# Designing a minibinder for an Edaphobacter response regulator receiver domain

A lone phenylalanine stands out among the small hydrophobic and charged side chains at this site on a response regulator receiver domain-containing protein from Edaphobacter. The binder is a helical minibinder of 88 residues. All structures and binding effects here are computed rather than measured.

Target sequence: MKTTVLLADDHPSLLEAATAILNPHFDIVGTATDGAMLVSEALRLRPDVIVTDITMPVLNGIEAVSQLRDSNFSATFVFLTVHANEEFLKACLAEGALGYVLKSHMKTHLVAAIQSALKGESYVSPSVV

Starting binder: SSEELMEWGERKSNEAMDKIEKKIRELKGIDPDNPEAKEYFKNLKRRAGANLRYYFAQHVKEIKKMSEKEQKKAVLKFIKKAILEVLA

Computed backbone of the complex, before any changes:
């Protein structure tokens, strides 16, 4: 059985692009368009992996992941983001994320990042500083 | 440094949350040793910290150009916003 993935991003075109990249490798069980929807769908679907943006309406992705940790939630977290600055990386790592992938590297790195994260190994896109 | 500023900010956030927790426990008559209440407030403090880090990251370039006094003022403003959001 394929690993299950929940995707969160407030841009439909990003969700479509990420779905196309991930579908050959993973079972995309749902999508969310804001952080509150991410939390409710994650608790309902119990995916193996959550791939989320940082900046989203209603609830940002970092706060959403923090709330999920409160619920004894054991999913693997991977951030997919435009933010290359080190402080966003530090914030995501503090919440236990194992992947930090820049959207500009999504096509070449997202699958590998999820696969590494599932092994308990972190992945950070090369140009984050 | 930005690391020292964030460590200071996290301490201030935790201190503010501890005062809020104490006030809520007193108003509601909650036993200090109640394990469900302990877990609830522990999680609120962690979530407030997560939001503080989010706001700091959003403004880090601007903050680095500020004096130490202005940096602390900005971080205190982020703490207030972060706490209000987890309590909302």
């Amino acid at each position: 059985m394929k690993t299950t993935v929940l995707l969160a991003d407030d841009h439909p075109s990003l969700l479509e692009a990420a779905t196309a990249i991930l579908n050959p490798h993973f079972d995309i069980v749902g999508t969310a368009t804001d952080g509150a929807m991410l939390v409710s769908e994650a608790l309902r679907l119990r995916p193996d992996v959550i791939v989320t943006d940082i900046t989203m309406p209603v609830l940002n992705g970092i706060e959403a992941v923090s709330q999920l940790r409160d619920s004894n939630f054991s999913a693997t977290f991977v951030f997919l983001t435009v933010h290359a600055n080190e402080e966003f990386l530090k914030a995501c790592l503090a919440e236990g994320a194992l992947g930090y992938v820049l959207k500009s590297h999504m096509k070449t790195h997202l699958v590998a990042a999820i696969q590494s994260a599932l092994k308990g190994e972190s992945y950070v896109s090369p140009s984050v500083v | 440094s930005s690391e020292e500023l964030m460590e200071w900010g996290e301490r201030k956030s935790n201190e503010a949350m501890d005062k809020i927790e104490k006030k809520i426990r007193e108003l509601k008559g909650i036993d200090p040793d109640n394990p469900e209440a302990k877990e609830y407030f522990k999680n609120l403090k962690r979530r407030a910290g997560a939001n503080l880090r989010y706001y700091f990251a959003q403004h880090v370039k601007e903050i680095k150009k500020m004096s130490e006094k202005e940096q602390k003022k900005a971080v205190l403003k982020f703490i207030k916003k972060a706490i209000l959001e987890v309590l909302a």

That phenylalanine is target F88, and the site extends from it to the acidic target residues E63, D70, E87 and E95. The starting binder meets this surface with its second helix. Every mutation is in the binder, and each trial is compared with the parent sequence, the best design up to that point.

## Trial 1: I24→T and V60→I

What follows from a polar residue in helix 1 and a slightly larger one in helix 2?

Prediction: The pair is advantageous and enters the parent sequence. Binder I60 rests against target E87, as valine did, while position 24 has no lasting target contact before or after. Binder Q58 eases away from target F88. The extra carbon may improve the fit, but neither mutation is tested alone.

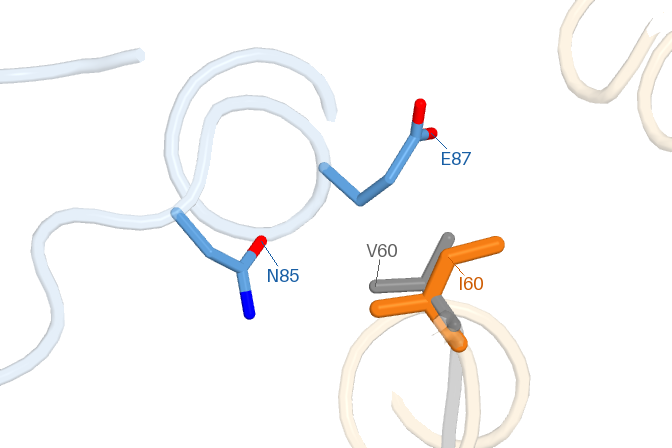
V60→I near target N85 and E87, with the old side chain gray, the new one orange and target residues blue. Throughout, dashed lines are the polar contacts of just the one model drawn; some don't hold up in repeat predictions, and the text doesn't count them.

## Trial 2: R47→Y and N51→S

How do tyrosine and serine fare in the middle of helix 2?

Prediction: The variant ranks far lower. Binder Y47 lies against target S66 and Q67 as arginine did, and S51 keeps asparagine's contact with target E63, adding a hydrogen bond. However, binder R46 loses its salt bridges to target D70 and E95, which may explain the drop.

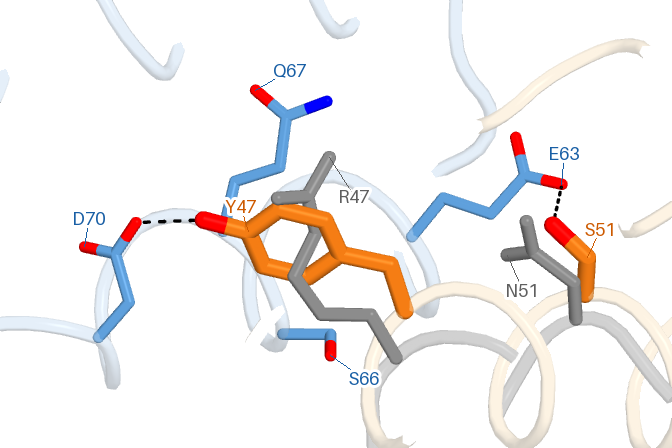
R47→Y and N51→S beside target E63, S66, Q67 and D70.

## Trial 3: R46→M and R47→K

What happens when both neighboring arginines of helix 2 are replaced?

Prediction: This is severely damaging, and the variant cannot be placed reliably on the target. In the parent, binder R47 touches target S66 and Q67. R46 hydrogen-bonds to target S66, including its backbone, lies along R69 and forms salt bridges with D70 and E95. Methionine has neither the charge nor the hydrogen-bond donors for this role, making it the likelier cause.

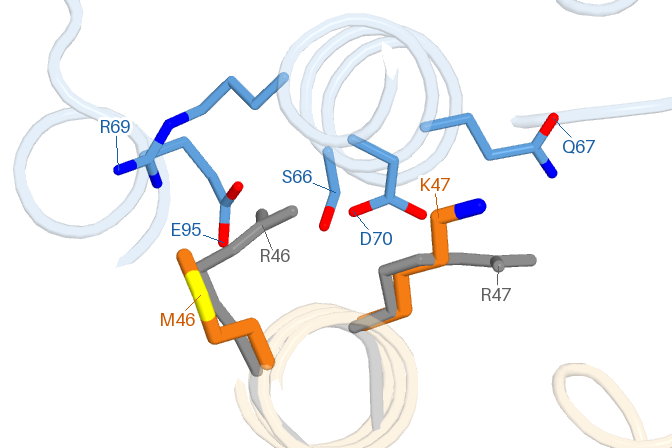
R46→M and R47→K, overlaid on the parent's pose, with target S66, Q67, R69, D70 and E95.

## Trial 4: R47→K, N51→R, Q58→W and E85→L

How does the design respond to three mutations in helix 2 and one in helix 3?

Prediction: It ranks lower. Binder K47 trades contact with target S66 and Q67 for a salt bridge to D70, and R51 adds one to target E63. W58 reaches target H83 and F88, where glutamine only grazed F88. L85 removes a negative charge near target E63. These changes look favorable, so the contacts do not explain the result.

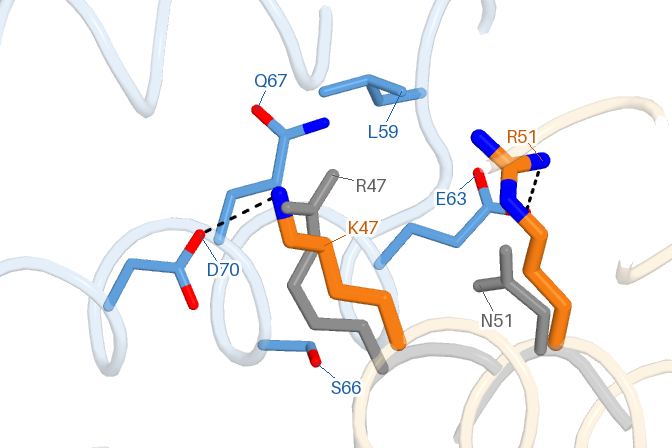
R47→K and N51→R near target L59, E63, S66, Q67 and D70.

## Trial 5: A50→I and Q58→Y

What do two larger side chains do on the binding face of helix 2?

Prediction: They are damaging together. Binder A50 touches target E95, and isoleucine also reaches I62 and E63. Y58 meets target H83 and F88, and binder Y54 gains a hydrogen bond to target T55. Meanwhile, binder R46 loses contact with target R69 and its bond to the S66 backbone, suggesting that the added bulk shifts the helix.

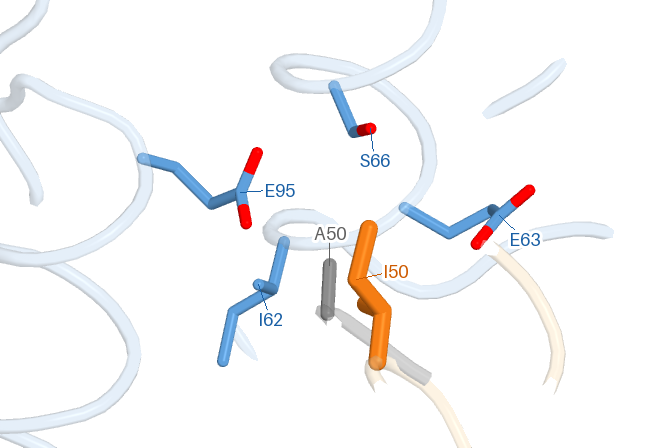
A50→I among target I62, E63, S66 and E95.

## Trial 6: N43→R and A50→V

What is the effect of arginine and valine at these helix 2 positions?

Prediction: The variant ranks lower. Binder N43 rests on target D70, but arginine only brushes it despite the opposite charge. V50 leaves target E95 for I62, E63 and S66. Binder Y54 again bonds to target T55, but R46 stops packing against target R69, and R47 leaves S66 and Q67. Valine may be wedging this stretch away.

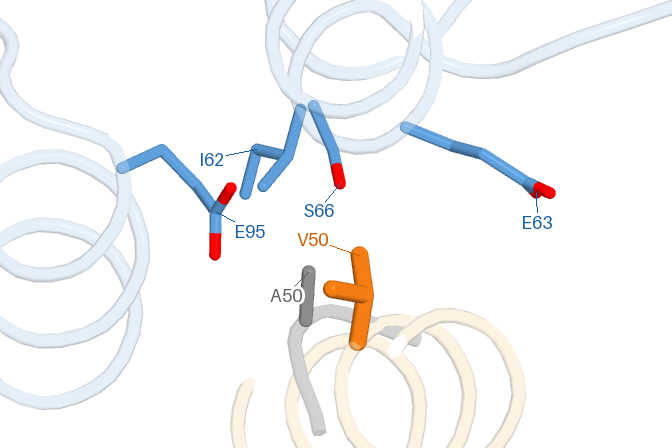
A50→V with target I62, E63, S66 and E95.

## Trial 7: R47→S and Q58→P

How does helix 2 respond to serine and proline?

Prediction: The pair is strongly damaging, leaving the binding geometry uncertain. Serine is probably too short to reach target S66 and Q67 as binder R47 does. Binder Q58 only grazes target F88, but proline lacks the backbone hydrogen-bond donor a helix needs and may distort it. Either mutation could be responsible.

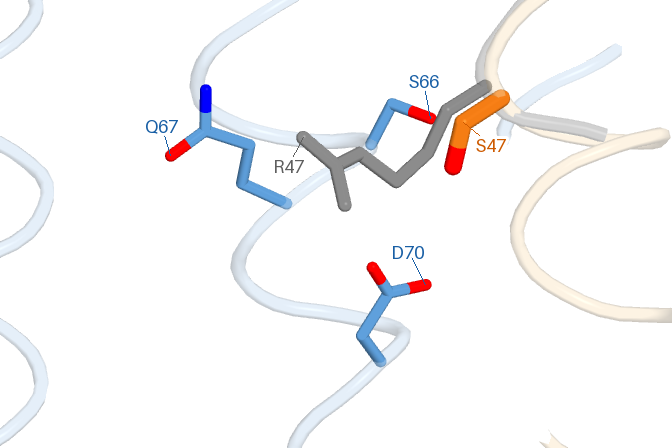
R47→S, overlaid on the parent's pose, near target S66, Q67 and D70.

## Trial 8: A50→L and R53→F

What comes of making these two helix 2 positions large and hydrophobic?

Prediction: The design ranks far lower, with no dependable model of the complex. In the parent, binder A50 meets target E95 and R53 lies against target A91. Leucine may crowd the alanine's space, and a rigid ring may fit less readily than arginine's flexible chain.

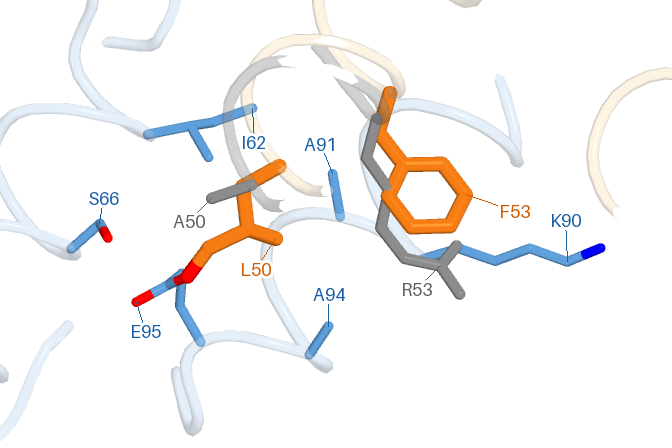
A50→L and R53→F near target I62, S66, K90, A91, A94 and E95.

## Trial 9: R53→V and F56→N

What happens with smaller side chains at these helix 2 positions?

Prediction: They are severely damaging, and no clear binding arrangement emerges. The parent's R53 covers target A91, and its F56 lies against target E87. Valine has less reach and asparagine lacks the broad ring surface, so both contacts may be weakened.

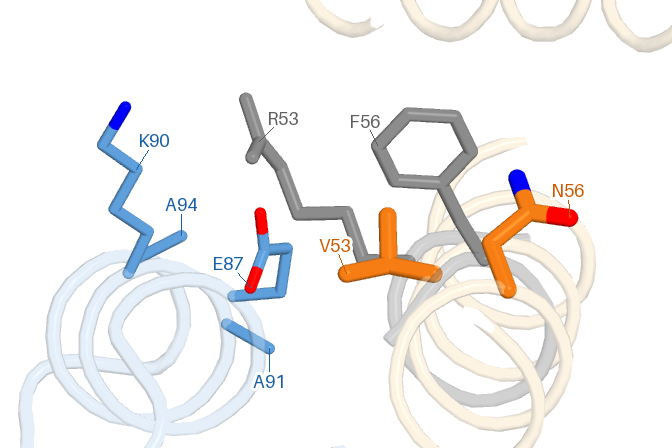
R53→V and F56→N beside target E87, K90, A91 and A94.

## Trial 10: A50→L and F56→E

How does leucine at 50 fare alongside glutamate further along helix 2?

Prediction: This variant ranks far lower, and its placement is unresolved. Leucine again replaces the small binder residue facing target E95. Binder E56 would put a negative charge where phenylalanine meets the negative target E87. Crowding and repulsion are both plausible.

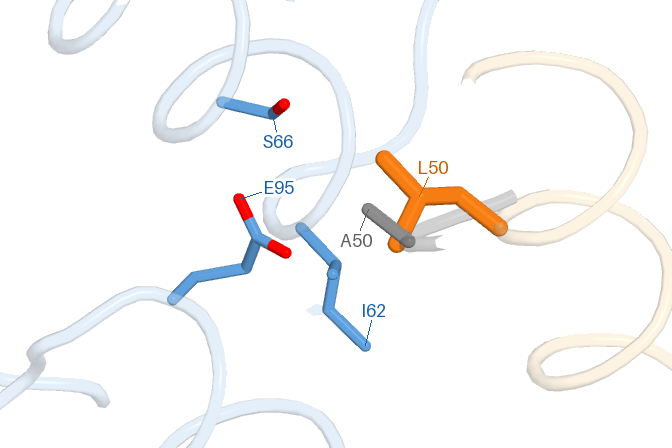
A50→L near target I62, S66 and E95.

## Trial 11: S1→G and A50→V

What does valine in helix 2 do when paired with glycine at the binder's N-terminus?

Prediction: The combination is damaging. Neither residue at position 1 holds a target contact. Binder V50 exchanges alanine's contact with target E95 for I62 and S66, while R46 and R47 lose the same packing as in trial 6. The repeated pattern points to valine, and suggests that position 50 has little spare room.

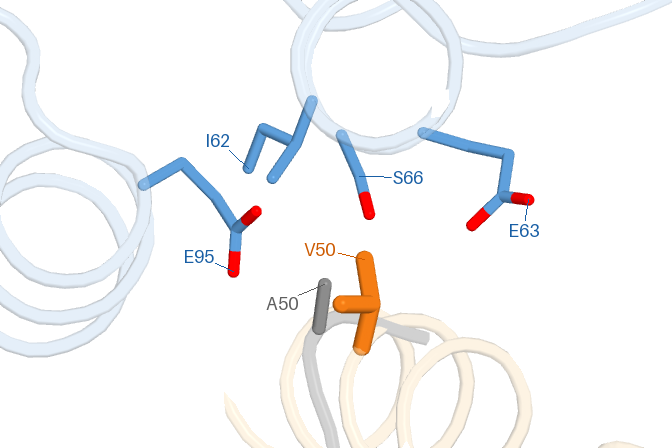
A50→V beside target I62, E63, S66 and E95.

## Trial 12: E3→D and E39→Q

What follows from shortening a glutamate in helix 1 and neutralizing one in helix 2?

Prediction: The variant ranks higher and becomes the parent sequence. Binder E3 has no persistent target contact, whereas D3 forms a salt bridge with target K90, although it also approaches the like-charged E87. Position 39 makes no steady contact either way. The bridge may help, as may losing a negative charge against an acidic site.

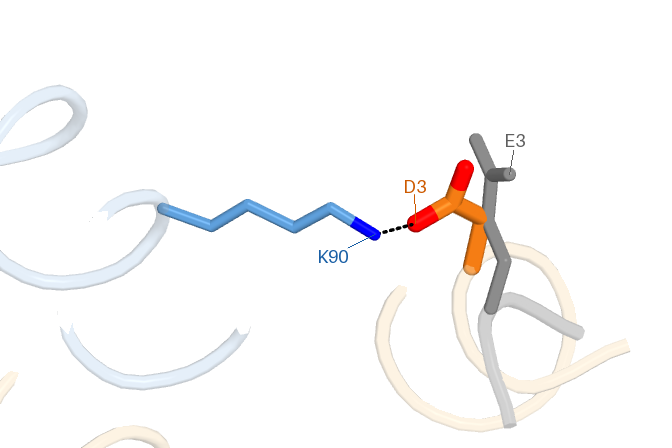
E3→D with target K90.

## Trial 13: K22→A, N34→D, Y54→F and E85→Q

How do mutations spread across all three helices and a loop affect the design?

Prediction: The set is advantageous, and all four are carried forward. Binder F54 keeps tyrosine's contacts with target I54, N60 and F88 and adds I62, so shedding the hydroxyl may suit this largely hydrophobic patch. Binder Q85 touches and hydrogen-bonds to target E63, where glutamate had no stable contact. Positions 22 and 34 stay out of the interface. No single mutation can be credited.

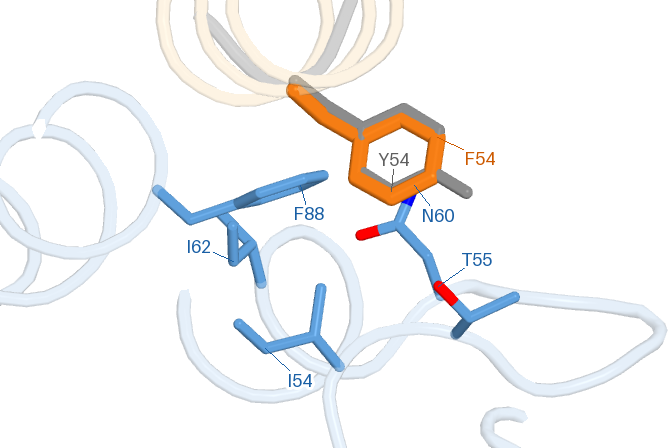
Y54→F among target I54, T55, N60, I62 and F88.

## Trial 14: R46→Y and N51→H

What happens when rings replace these polar residues of helix 2?

Prediction: The effect is strongly damaging, and the model finds no trustworthy placement. Tyrosine cannot reproduce binder R46's salt bridges to target D70 and E95, and may miss its bonds to S66. Histidine may also disturb the hydrogen bond from binder N51 to target E63. As in trial 3, losing R46 is the leading suspect.

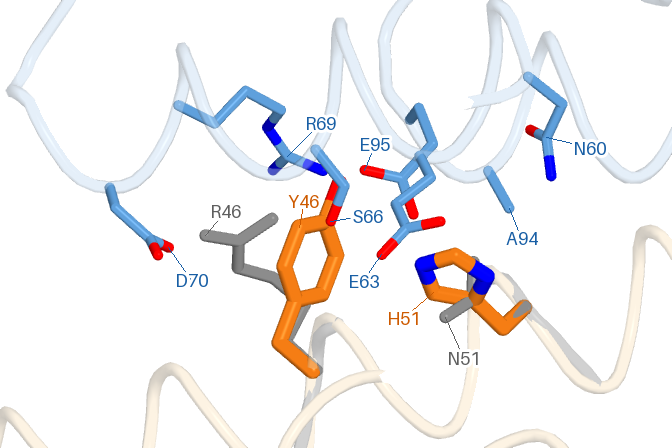
R46→Y and N51→H, overlaid on the parent's pose, with target N60, E63, S66, R69, D70, A94 and E95.

## Trial 15: N43→G, Q58→K, Q85→E and A88→R

What is the result of a glycine in helix 2 and three newly charged residues?

Prediction: The design ranks lower. In helix 3, binder E85 swaps glutamine's hydrogen bond to target E63 for a likely repulsion. G43 keeps little of asparagine's contact with target D70. K58, like glutamine, only skims target F88, and the binder's terminal R88 just reaches target V58. These faint contacts appear to offer little compensation.

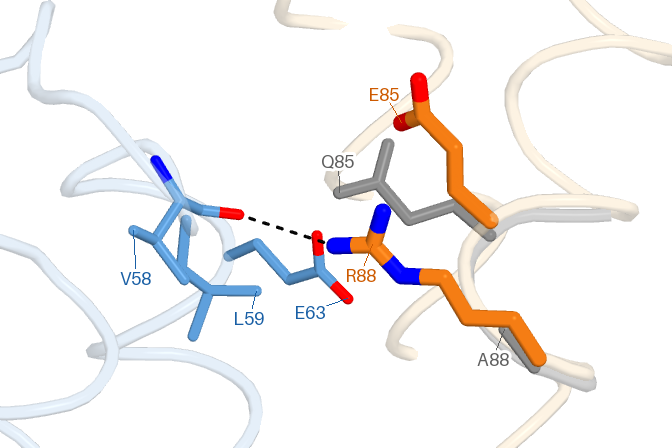
Q85→E and A88→R near target V58, L59 and E63.

## Trial 16: F54→Y and F56→M

How do tyrosine and methionine compare with the two phenylalanines of helix 2?

Prediction: Together they are damaging. Binder Y54 retains target I54, N60 and F88 but loses I62, reversing the change in trial 13. M56 does not maintain the ring's contact with target E87. Either loss could account for the result.

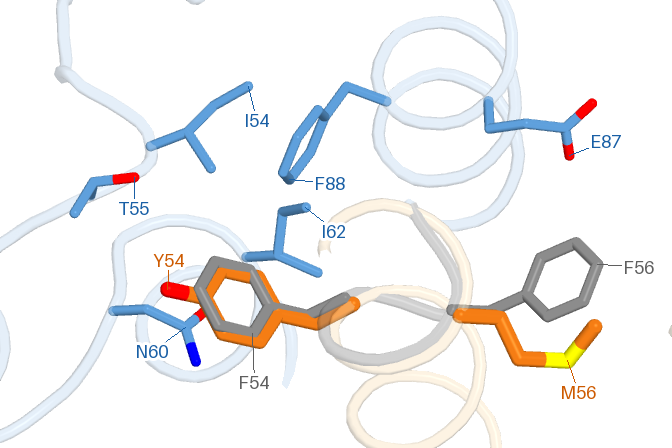
F54→Y and F56→M with target I54, T55, N60, I62, E87 and F88.

## Trial 17: S2→D and N43→A

What do aspartate in helix 1 and alanine in helix 2 do?

Prediction: The variant ranks lower. Binder S2 hydrogen-bonds to target E87, whereas D2 brings a like charge close to it. A43 still touches target D70. Binder R47 gains a salt bridge to target E63, but Q85 loses its hydrogen bond there. Repulsion from E87 is a plausible cause.

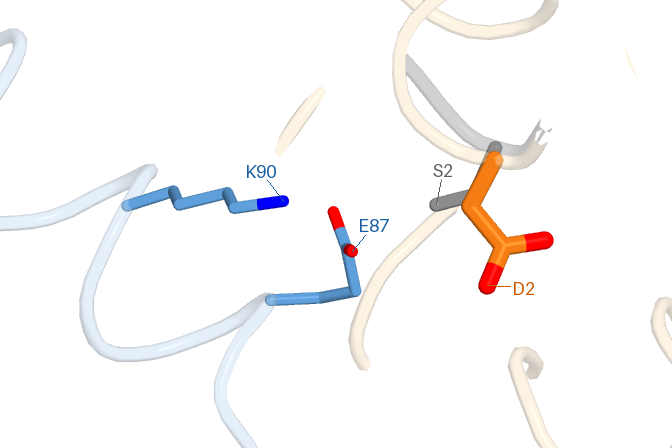
S2→D near target E87 and K90.

## The best design

The best design comes from trial 13 and carries E3→D, K22→A, I24→T, N34→D, E39→Q, Y54→F, V60→I and E85→Q. It ranks far higher than the start, and its interface is predicted with confidence.

Final binder: SSDELMEWGERKSNEAMDKIEAKTRELKGIDPDDPEAKQYFKNLKRRAGANLRFYFAQHIKEIKKMSEKEQKKAVLKFIKKAILQVLA

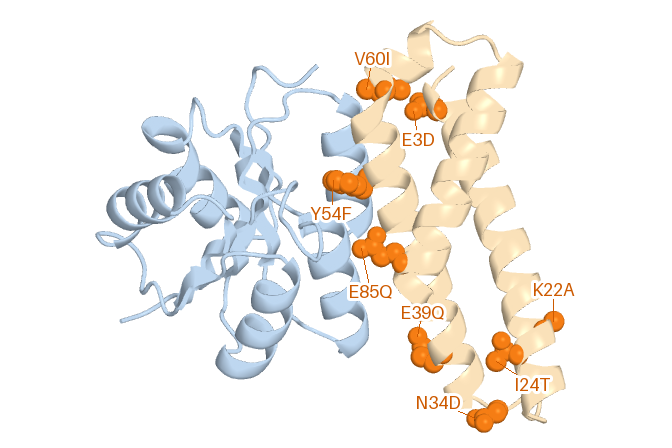
The final complex, with the target pale blue, the binder pale orange and side chains that differ from the start as orange spheres.

## What this target wants from a binder

The predictions favor an interface carried by helix 2, though each preference is inferred from combined mutations. At one end, binder R46 links target S66, D70 and E95, supported by R47 against S66, Q67 and D70, and by N43 against D70. In the middle, they favor a small alanine at binder position 50 and a long arginine at 53, over target A91. Further along, they favor hydrophobic side chains: binder F54 against target I54, N60, I62 and F88, with binder F56, A57 and I60 around target E87.

At the edges, the predictions favor neutral hydrogen-bond donors facing acids, with binder N51 and Q85 at target E63 and binder S2 at target E87. Binder D3 pairs with target K90.

They disfavor replacing R46, enlarging A50, putting proline in helix 2, and placing acids at binder positions 2, 56 or 85. Larger rings at binder position 58 add contacts, but the variants carrying them rank lower.